# Designing a minibinder against a FecR domain protein from Polyangium

A phenylalanine on a target strand sits at the heart of this site, with leucines nearby and charged residues around the rim. The target is a FecR protein domain-containing protein from Polyangium, and the binder is a 63-residue helical miniprotein. Every structure and binding outcome here comes from a predictive model, with nothing measured.

Target sequence: MKTARGLVLSALVLAGGCAPAPPPARAESDAPPARNAPPEDLLVLADLRVLRGDEPVVMLYRNGLLVEHGETLGTLHSNGFFVDLGGTIEIRLSSDGTVPTRSGTLIIDEGGTATFRLPEVEPEVLRFDAEGRVAGAKTPLRVEGLTPRMRRTAMFALLLPDLLRLRRHDTIK

Starting binder: MEELEEMMRELEDTDNAFAYALLKALRRLRKEIEEGEGDEEELERKFRRLKRFFREIIRMVRQ

Co-folded model of the target and the binder:
Amino acid sequence: MKTARGLVLSALVLAGGCAPAPPPARAESDAPPARNAPPEDLLVLADLRVLRGDEPVVMLYRNGLLVEHGETLGTLHSNGFFVDLGGTIEIRLSSDGTVPTRSGTLIIDEGGTATFRLPEVEPEVLRFDAEGRVAGAKTPLRVEGLTPRMRRTAMFALLLPDLLRLRRHDTIK
Amino acid sequence: MEELEEMMRELEDTDNAFAYALLKALRRLRKEIEEGEGDEEELERKFRRLKRFFREIIRMVRQ
């Protein structure tokens, strides 16, 4: 699905507010330009905790390890790829923010807003408020110390346990 | 309408975000039907889509 326009679109136009970085305050760097700069990462990996009330329910570590209630579920990579502990289930957030499912599409934008779309049905939305709480969820979920750079990662991490459960049952004949 | 109510009962206690999304959509559809809102064919199409999603997730919910 392209036209994420939309992406896009208006949002991309607004991104024009991020002007090209001014010439670096490069004072006197004699170092040659970095030639092997890594590709721009889709996700910022950092230690984070998802809480239900005061109980930590999902932990992501900066090495990508994802843990739910003390059980390791798998590893999340900065390119959007998640692989479960057994290596048999892969869940990928594409560069346009999409995760396909059997019936519809989950979209997580750069601001951490998750939209689940089904054809001809009004989409369902989860988003963070200013305090890191999740609007649209059944239970009172929040992410401690959430920064704007981590919002997409945090939203994906808090949804991955449910996505993994969905995929496990999807593959059972 | 009876089938819609059965689906909602199956989902009522879920903690799964996708099952809860479905429950909310079913509640909205029920309200639209009860208030006579919208075109009957549109409501039927919505129900078919939600029922398809229900089939995808029901084994997960029943576990």

Each trial modifies the parent, the best design so far. Substitutions are always in the binder, and residues numbered above 100 belong to the target.

## Trial 1: E12K+Q63N

E12K+Q63N is predicted to be severely damaging. E12, in helix 1, hydrogen bonds to K138 through its backbone, whereas K12 only grazes that lysine, possibly because like charges repel. The shorter N63 loses the terminal contact with H169. Hydrogen bonds from T14 to K138 and N16 to D162 also disappear.

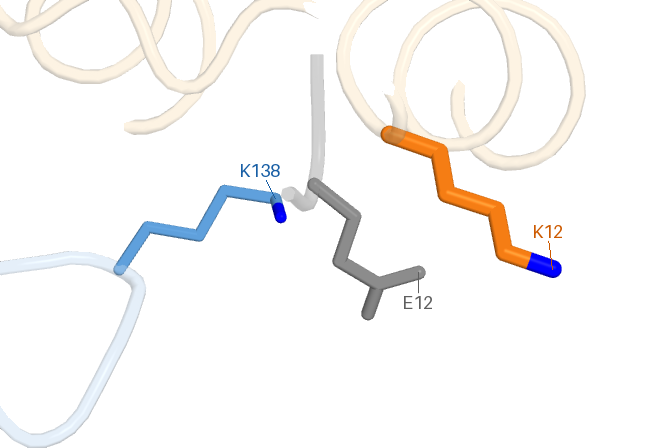
E12K near K138, with the old binder laid onto the new pose, the old side chain gray, the new one orange and target residues blue. Only one of the repeated predictions is pictured each time, with dashes for its possible hydrogen bonds; a bond that most other predictions lack is treated as absent in the text.

## Trial 2: N16Q+F18Y+F53L

N16Q+F18Y+F53L gives a much poorer predicted binder. Loop residue Q16 still touches D162 but loses the hydrogen bond. In helix 2, Y18 keeps F116 and bonds to S103, giving up D162 and L163. In helix 3, L53 keeps S103 but loses F116 and L118. The binder also shifts, making blame hard to assign.

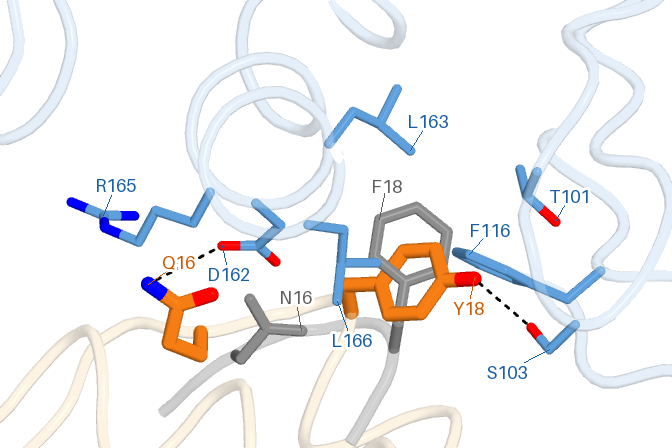
F18Y and N16Q with target S103, F116, D162 and L163.

## Trial 3: F53L

F53L alone makes binding far less likely, by the model. The parent's ring lies against S103, F116 and L118, while the variant cannot be placed reliably. Leucine is hydrophobic too, but may be too small to span this patch in the original pose.

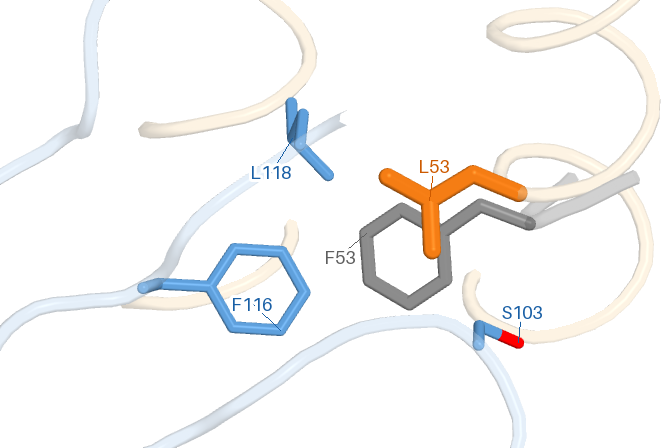
F53L with target S103, F116 and L118.

## Trial 4: D13I+F53L+M60Y

D13I+F53L+M60Y is predicted to be tolerated, without displacing the parent. The binder settles differently: I13 loses a faint K138 contact, L53 moves to P119, and Y60 trades R165 and L166 for R102 while adding a backbone hydrogen bond to H169. The accompanying substitutions apparently offset F53L, perhaps through this altered pose.

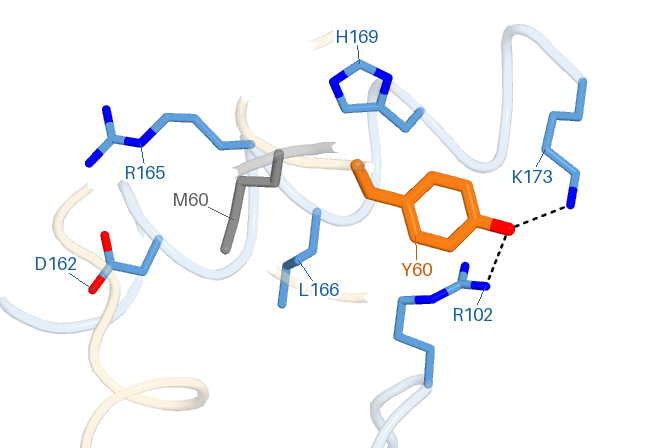
M60Y with target R102, R165, L166 and H169.

## Trial 5: D15A+Y20M

By the model, D15A+Y20M is much less likely to bind. Loop residue D15 only brushes the target's R52, T139 and D162, while Y20 in helix 2 rests against A137 and K138. Losing the ring may be the larger cost, but the variant has no dependable pose to inspect.

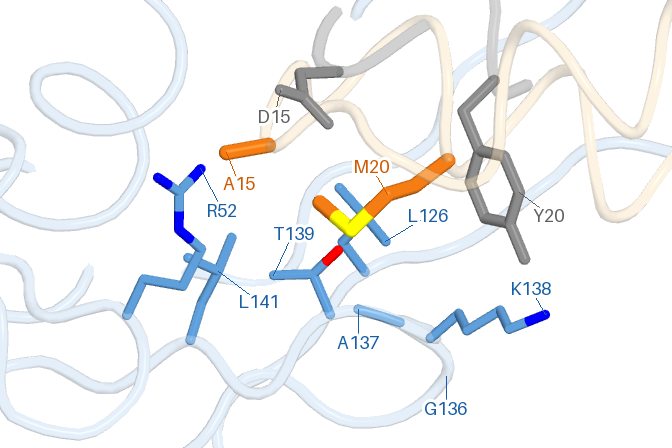
Y20M and D15A with target R52, A137, K138 and T139.

## Trial 6: Y20H

Y20H is also predicted to be severely damaging. The model finds no convincing placement for it. Histidine is aromatic but smaller and more polar, suggesting that A137 and K138 favor the broad face of tyrosine.

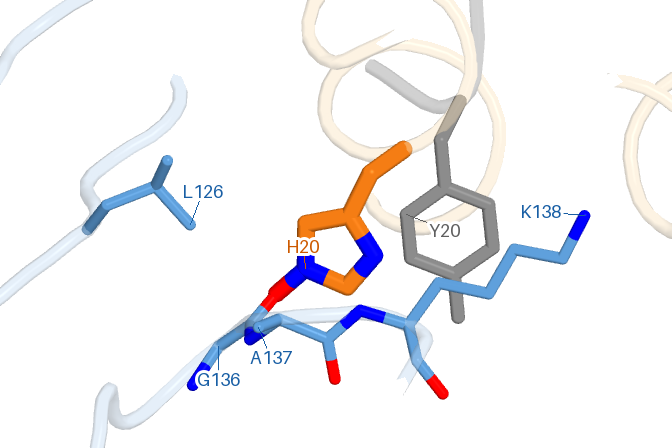
Y20H with target A137 and K138.

## Trial 7: F18Y

With F18Y alone, the design is a far poorer predicted binder. F18 nestles among F116, D162 and L163, and adding a hydroxyl leaves the pose uncertain. This largely nonpolar hollow probably has little room for a polar tip.

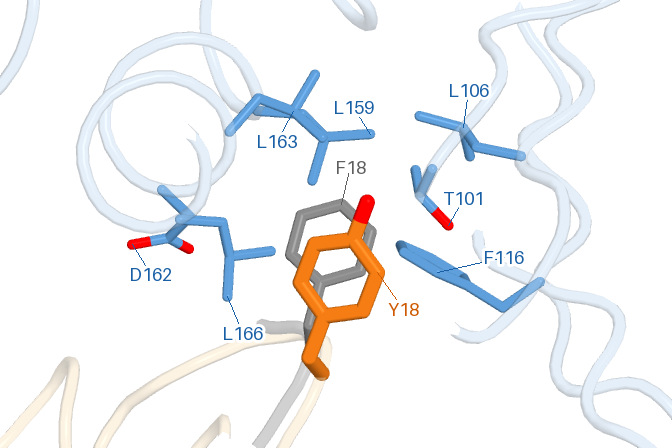
F18Y with target F116, D162 and L163.

## Trial 8: A17W+R59P

A17W+R59P is predicted to be advantageous and becomes the parent. A17, in helix 2, offers only a backbone hydrogen bond to D162. W17 keeps it, spreads across F116, E124, L126 and L159, and hydrogen bonds to the G136 backbone. Late in helix 3, P59 gives up arginine's K173 contact and just skims H169. The indole filling unused hydrophobic space is the likelier source of the gain, though neither substitution is tested alone.

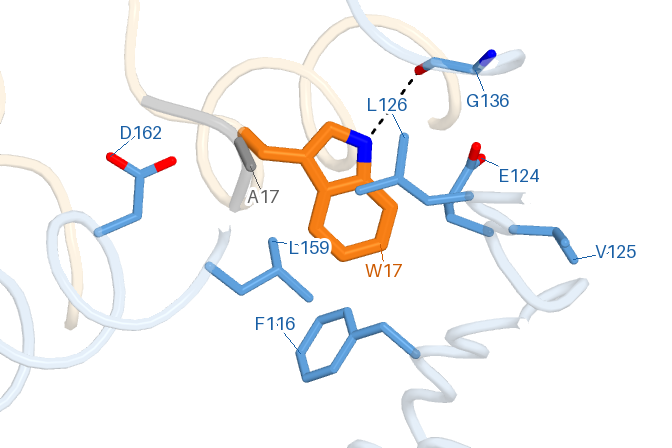
A17W with target F116, E124, L126, G136 and L159.

## Trial 9: A25M

A25M yields a better predicted binder and is carried forward. Alanine in helix 2 scarcely reaches V121 and E124, whereas methionine lies against both, plus L118 and P123. Its flexible, nonpolar chain plausibly fills a gap beside this target loop. R28 also gains a hydrogen bond to the E122 backbone.

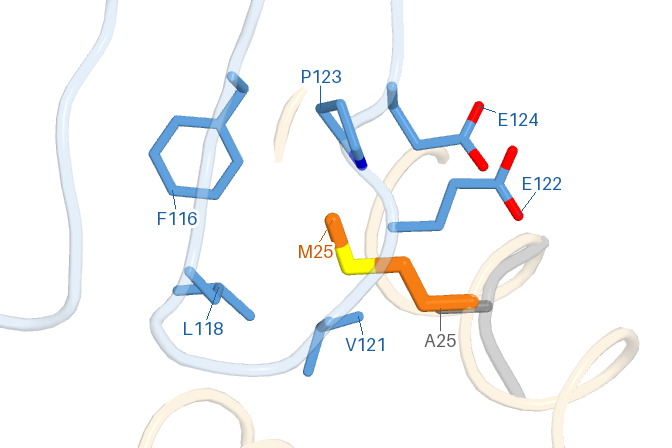
A25M with target L118, V121, P123 and E124.

## Trial 10: N16E

N16E is less likely to bind than the parent, by the model. A neutral amide against D162 becomes a carboxylate close to another carboxylate, so repulsion is a reasonable explanation. The W17 bond to G136 and the Q63 bond to H169 are lost too.

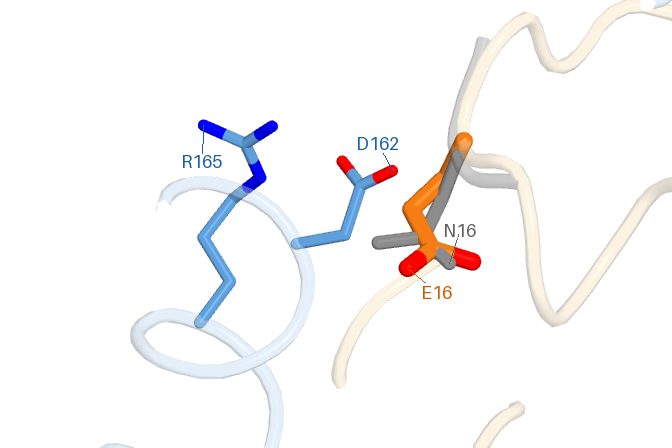
N16E with target D162 and R165.

## Trial 11: F18Q+F53Y+E56R

Predicted binding suffers badly with F18Q+F53Y+E56R. Q18 retains only D162, abandoning F116 and L163, while Y53 keeps the old ring's contacts. In helix 3, R56 turns a like-charge approach to D170 into a salt bridge, but now brings positive charge close to R102. W17 also loses E124, L126 and G136. Weakened hydrophobic packing may outweigh the new ion pair.

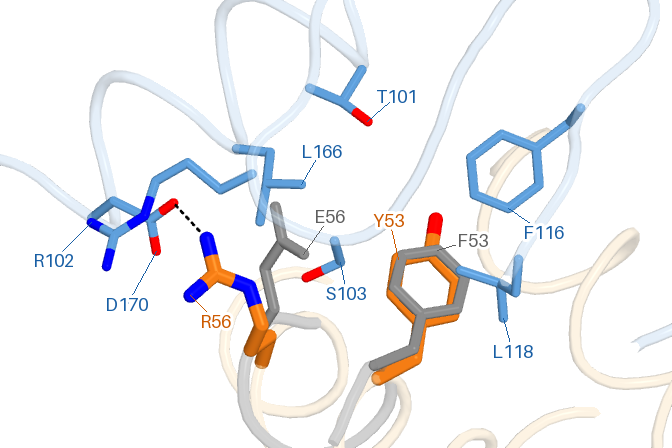
E56R and F53Y with target R102, S103, F116, L118 and D170.

## Trial 12: W17F+Y20I

W17F+Y20I is a poorer predicted binder. F17 still covers F116, L126 and L159, but misses E124 and lacks the indole NH that can bond to G136. I20 keeps K138 and loses A137. Either reduction could account for the decline.

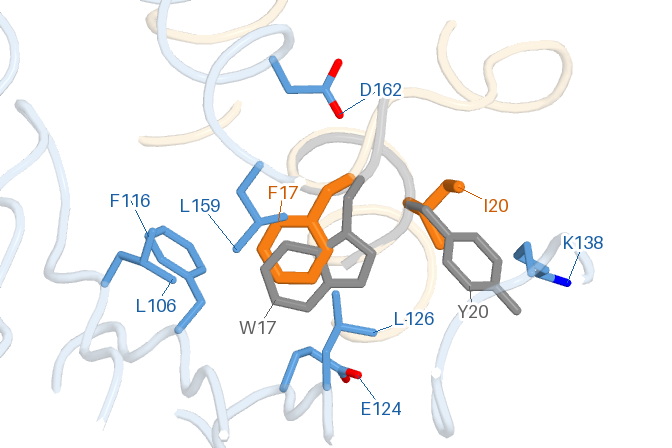
W17F and Y20I with target F116, E124, L126, K138 and L159.

## Trial 13: M60V

M60V is predicted to be tolerated, with no clear gain, so methionine stays. Valine at the end of helix 3 keeps R165 and H169 and picks up L166, which E56 releases. A long side chain seems unnecessary here.

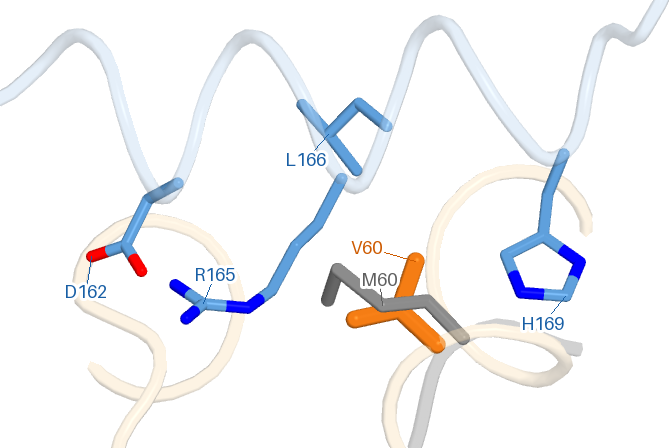
M60V with target R165, L166 and H169.

## Trial 14: R49H+R52D+I57V

R49H+R52D+I57V, all in helix 3, is more likely to bind by the model and becomes the parent. H49 keeps P119 and adds contact and a hydrogen bond with E120. The binder's R52 hardly meets S103, but D52 forms a backbone hydrogen bond to it. V57, like isoleucine, only grazes L166. K46 now reaches V121 and R55 makes a backbone bond with R102, suggesting that the helix seats more closely as a whole.

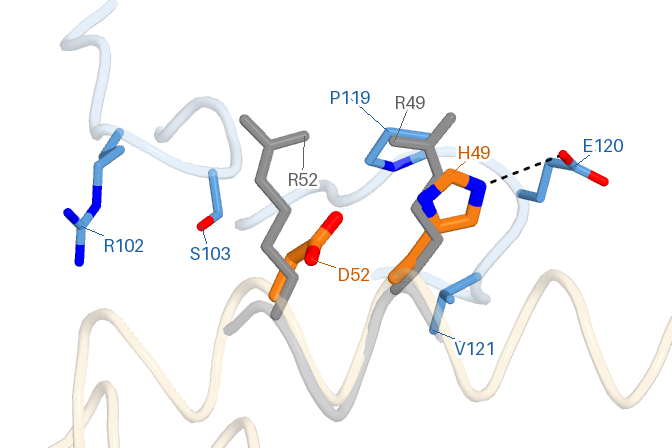
R49H and R52D with target R102, S103, P119 and E120.

## Trial 15: T14S

T14S leaves predicted binding about the same and is not kept. Both residues hydrogen bond to K138 through the loop's backbone, so threonine's methyl group probably contributes little.

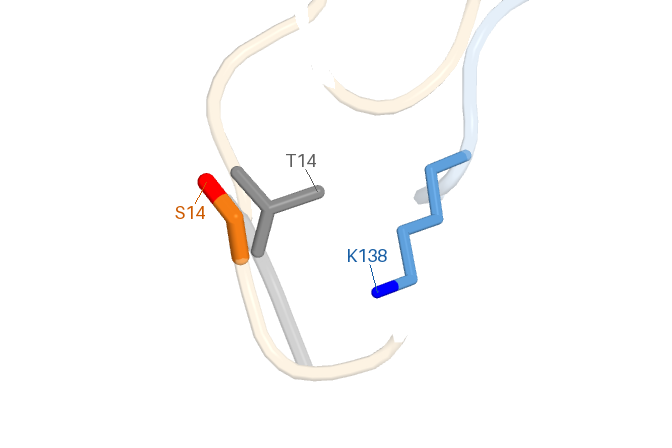
T14S with target K138.

## Trial 16: N16Y+F18D+Q63T

N16Y+F18D+Q63T is predicted to be highly damaging. The parent's N16 bonds to the D162 backbone, F18 fills its hollow and Q63 bonds to H169, but the variant has no trustworthy pose. Putting aspartate among F116, L163 and the acidic D162 is the chief suspect, although it is not isolated.

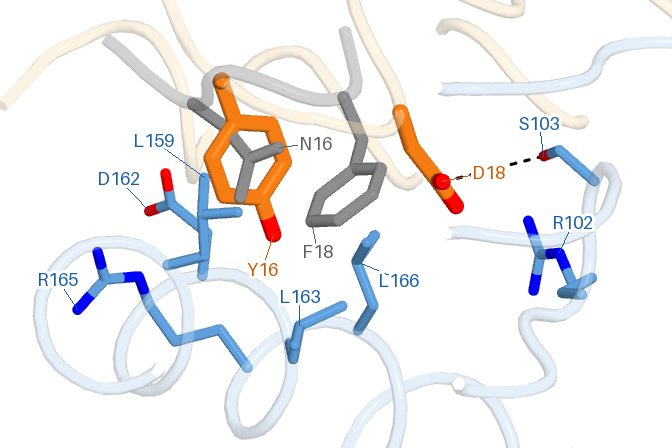
F18D and N16Y with target D162, L163 and L166.

## Trial 17: F18W+K24R+H49R

F18W+K24R+H49R comes out as a poorer predicted binder. W18 extends to T101, L106 and L166, and R24 in helix 2 preserves lysine's E124 salt bridge and G136 hydrogen bond. R49 still touches P119 and E120 but loses the hydrogen bond. Meanwhile, N16 loses its D162 bond and W17 loses E124 and G136. The bulkier ring may unsettle its neighbors, so broader contact need not help.

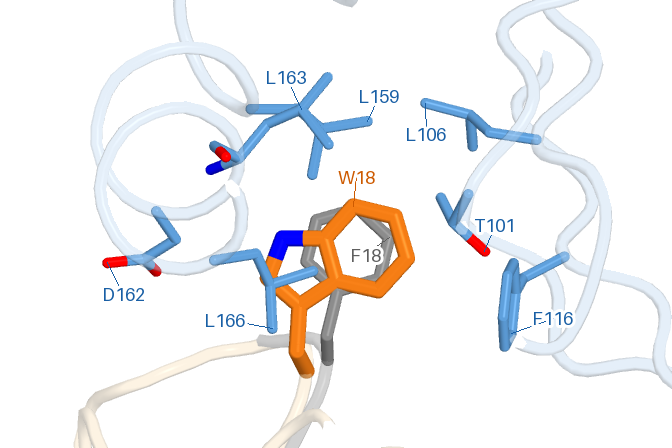
F18W with target T101, L106, F116, L163 and L166.

## The resulting design

The best design is the one from trial 14, carrying A17W+A25M+R49H+R52D+I57V+R59P. It is a far better predicted binder than the start, with a confidently modelled interface.

Final binder: MEELEEMMRELEDTDNWFAYALLKMLRRLRKEIEEGEGDEEELERKFRHLKDFFREVIPMVRQ

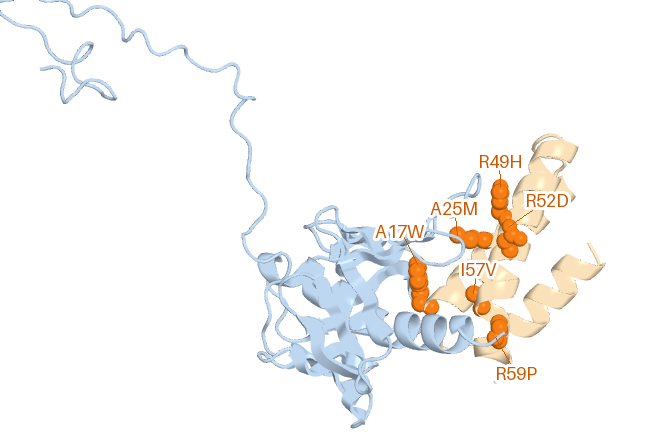
The final complex, with the target pale blue, the binder pale orange and side chains that differ from the start as orange spheres.

## What this target wants

The predictions favor a hydrophobic center built around F116, using the binder's W17, F18 and F53. Tryptophan at 17 combines a large surface with a hydrogen bond to G136, and every design replacing F18 fares worse. Phenylalanine is the safest choice at 53, where leucine is tolerated only with other substitutions and a shifted pose. Beside this center, the model favors tyrosine at 20 against A137 and K138, and a long nonpolar side chain at 25 reaching L118 and V121.

Around the rim, the favored design directs basic K24 and R28 toward E124 and R45 toward E120, with neutral N16 beside D162. H49, D52 and V57 are supported only as a group. Positions 14 and 60 accept the smaller serine and valine.

The predictions argue against negative charge beside D162, polar groups at 18, smaller side chains at 17 or 20, and extra bulk that comes at the expense of existing hydrogen bonds.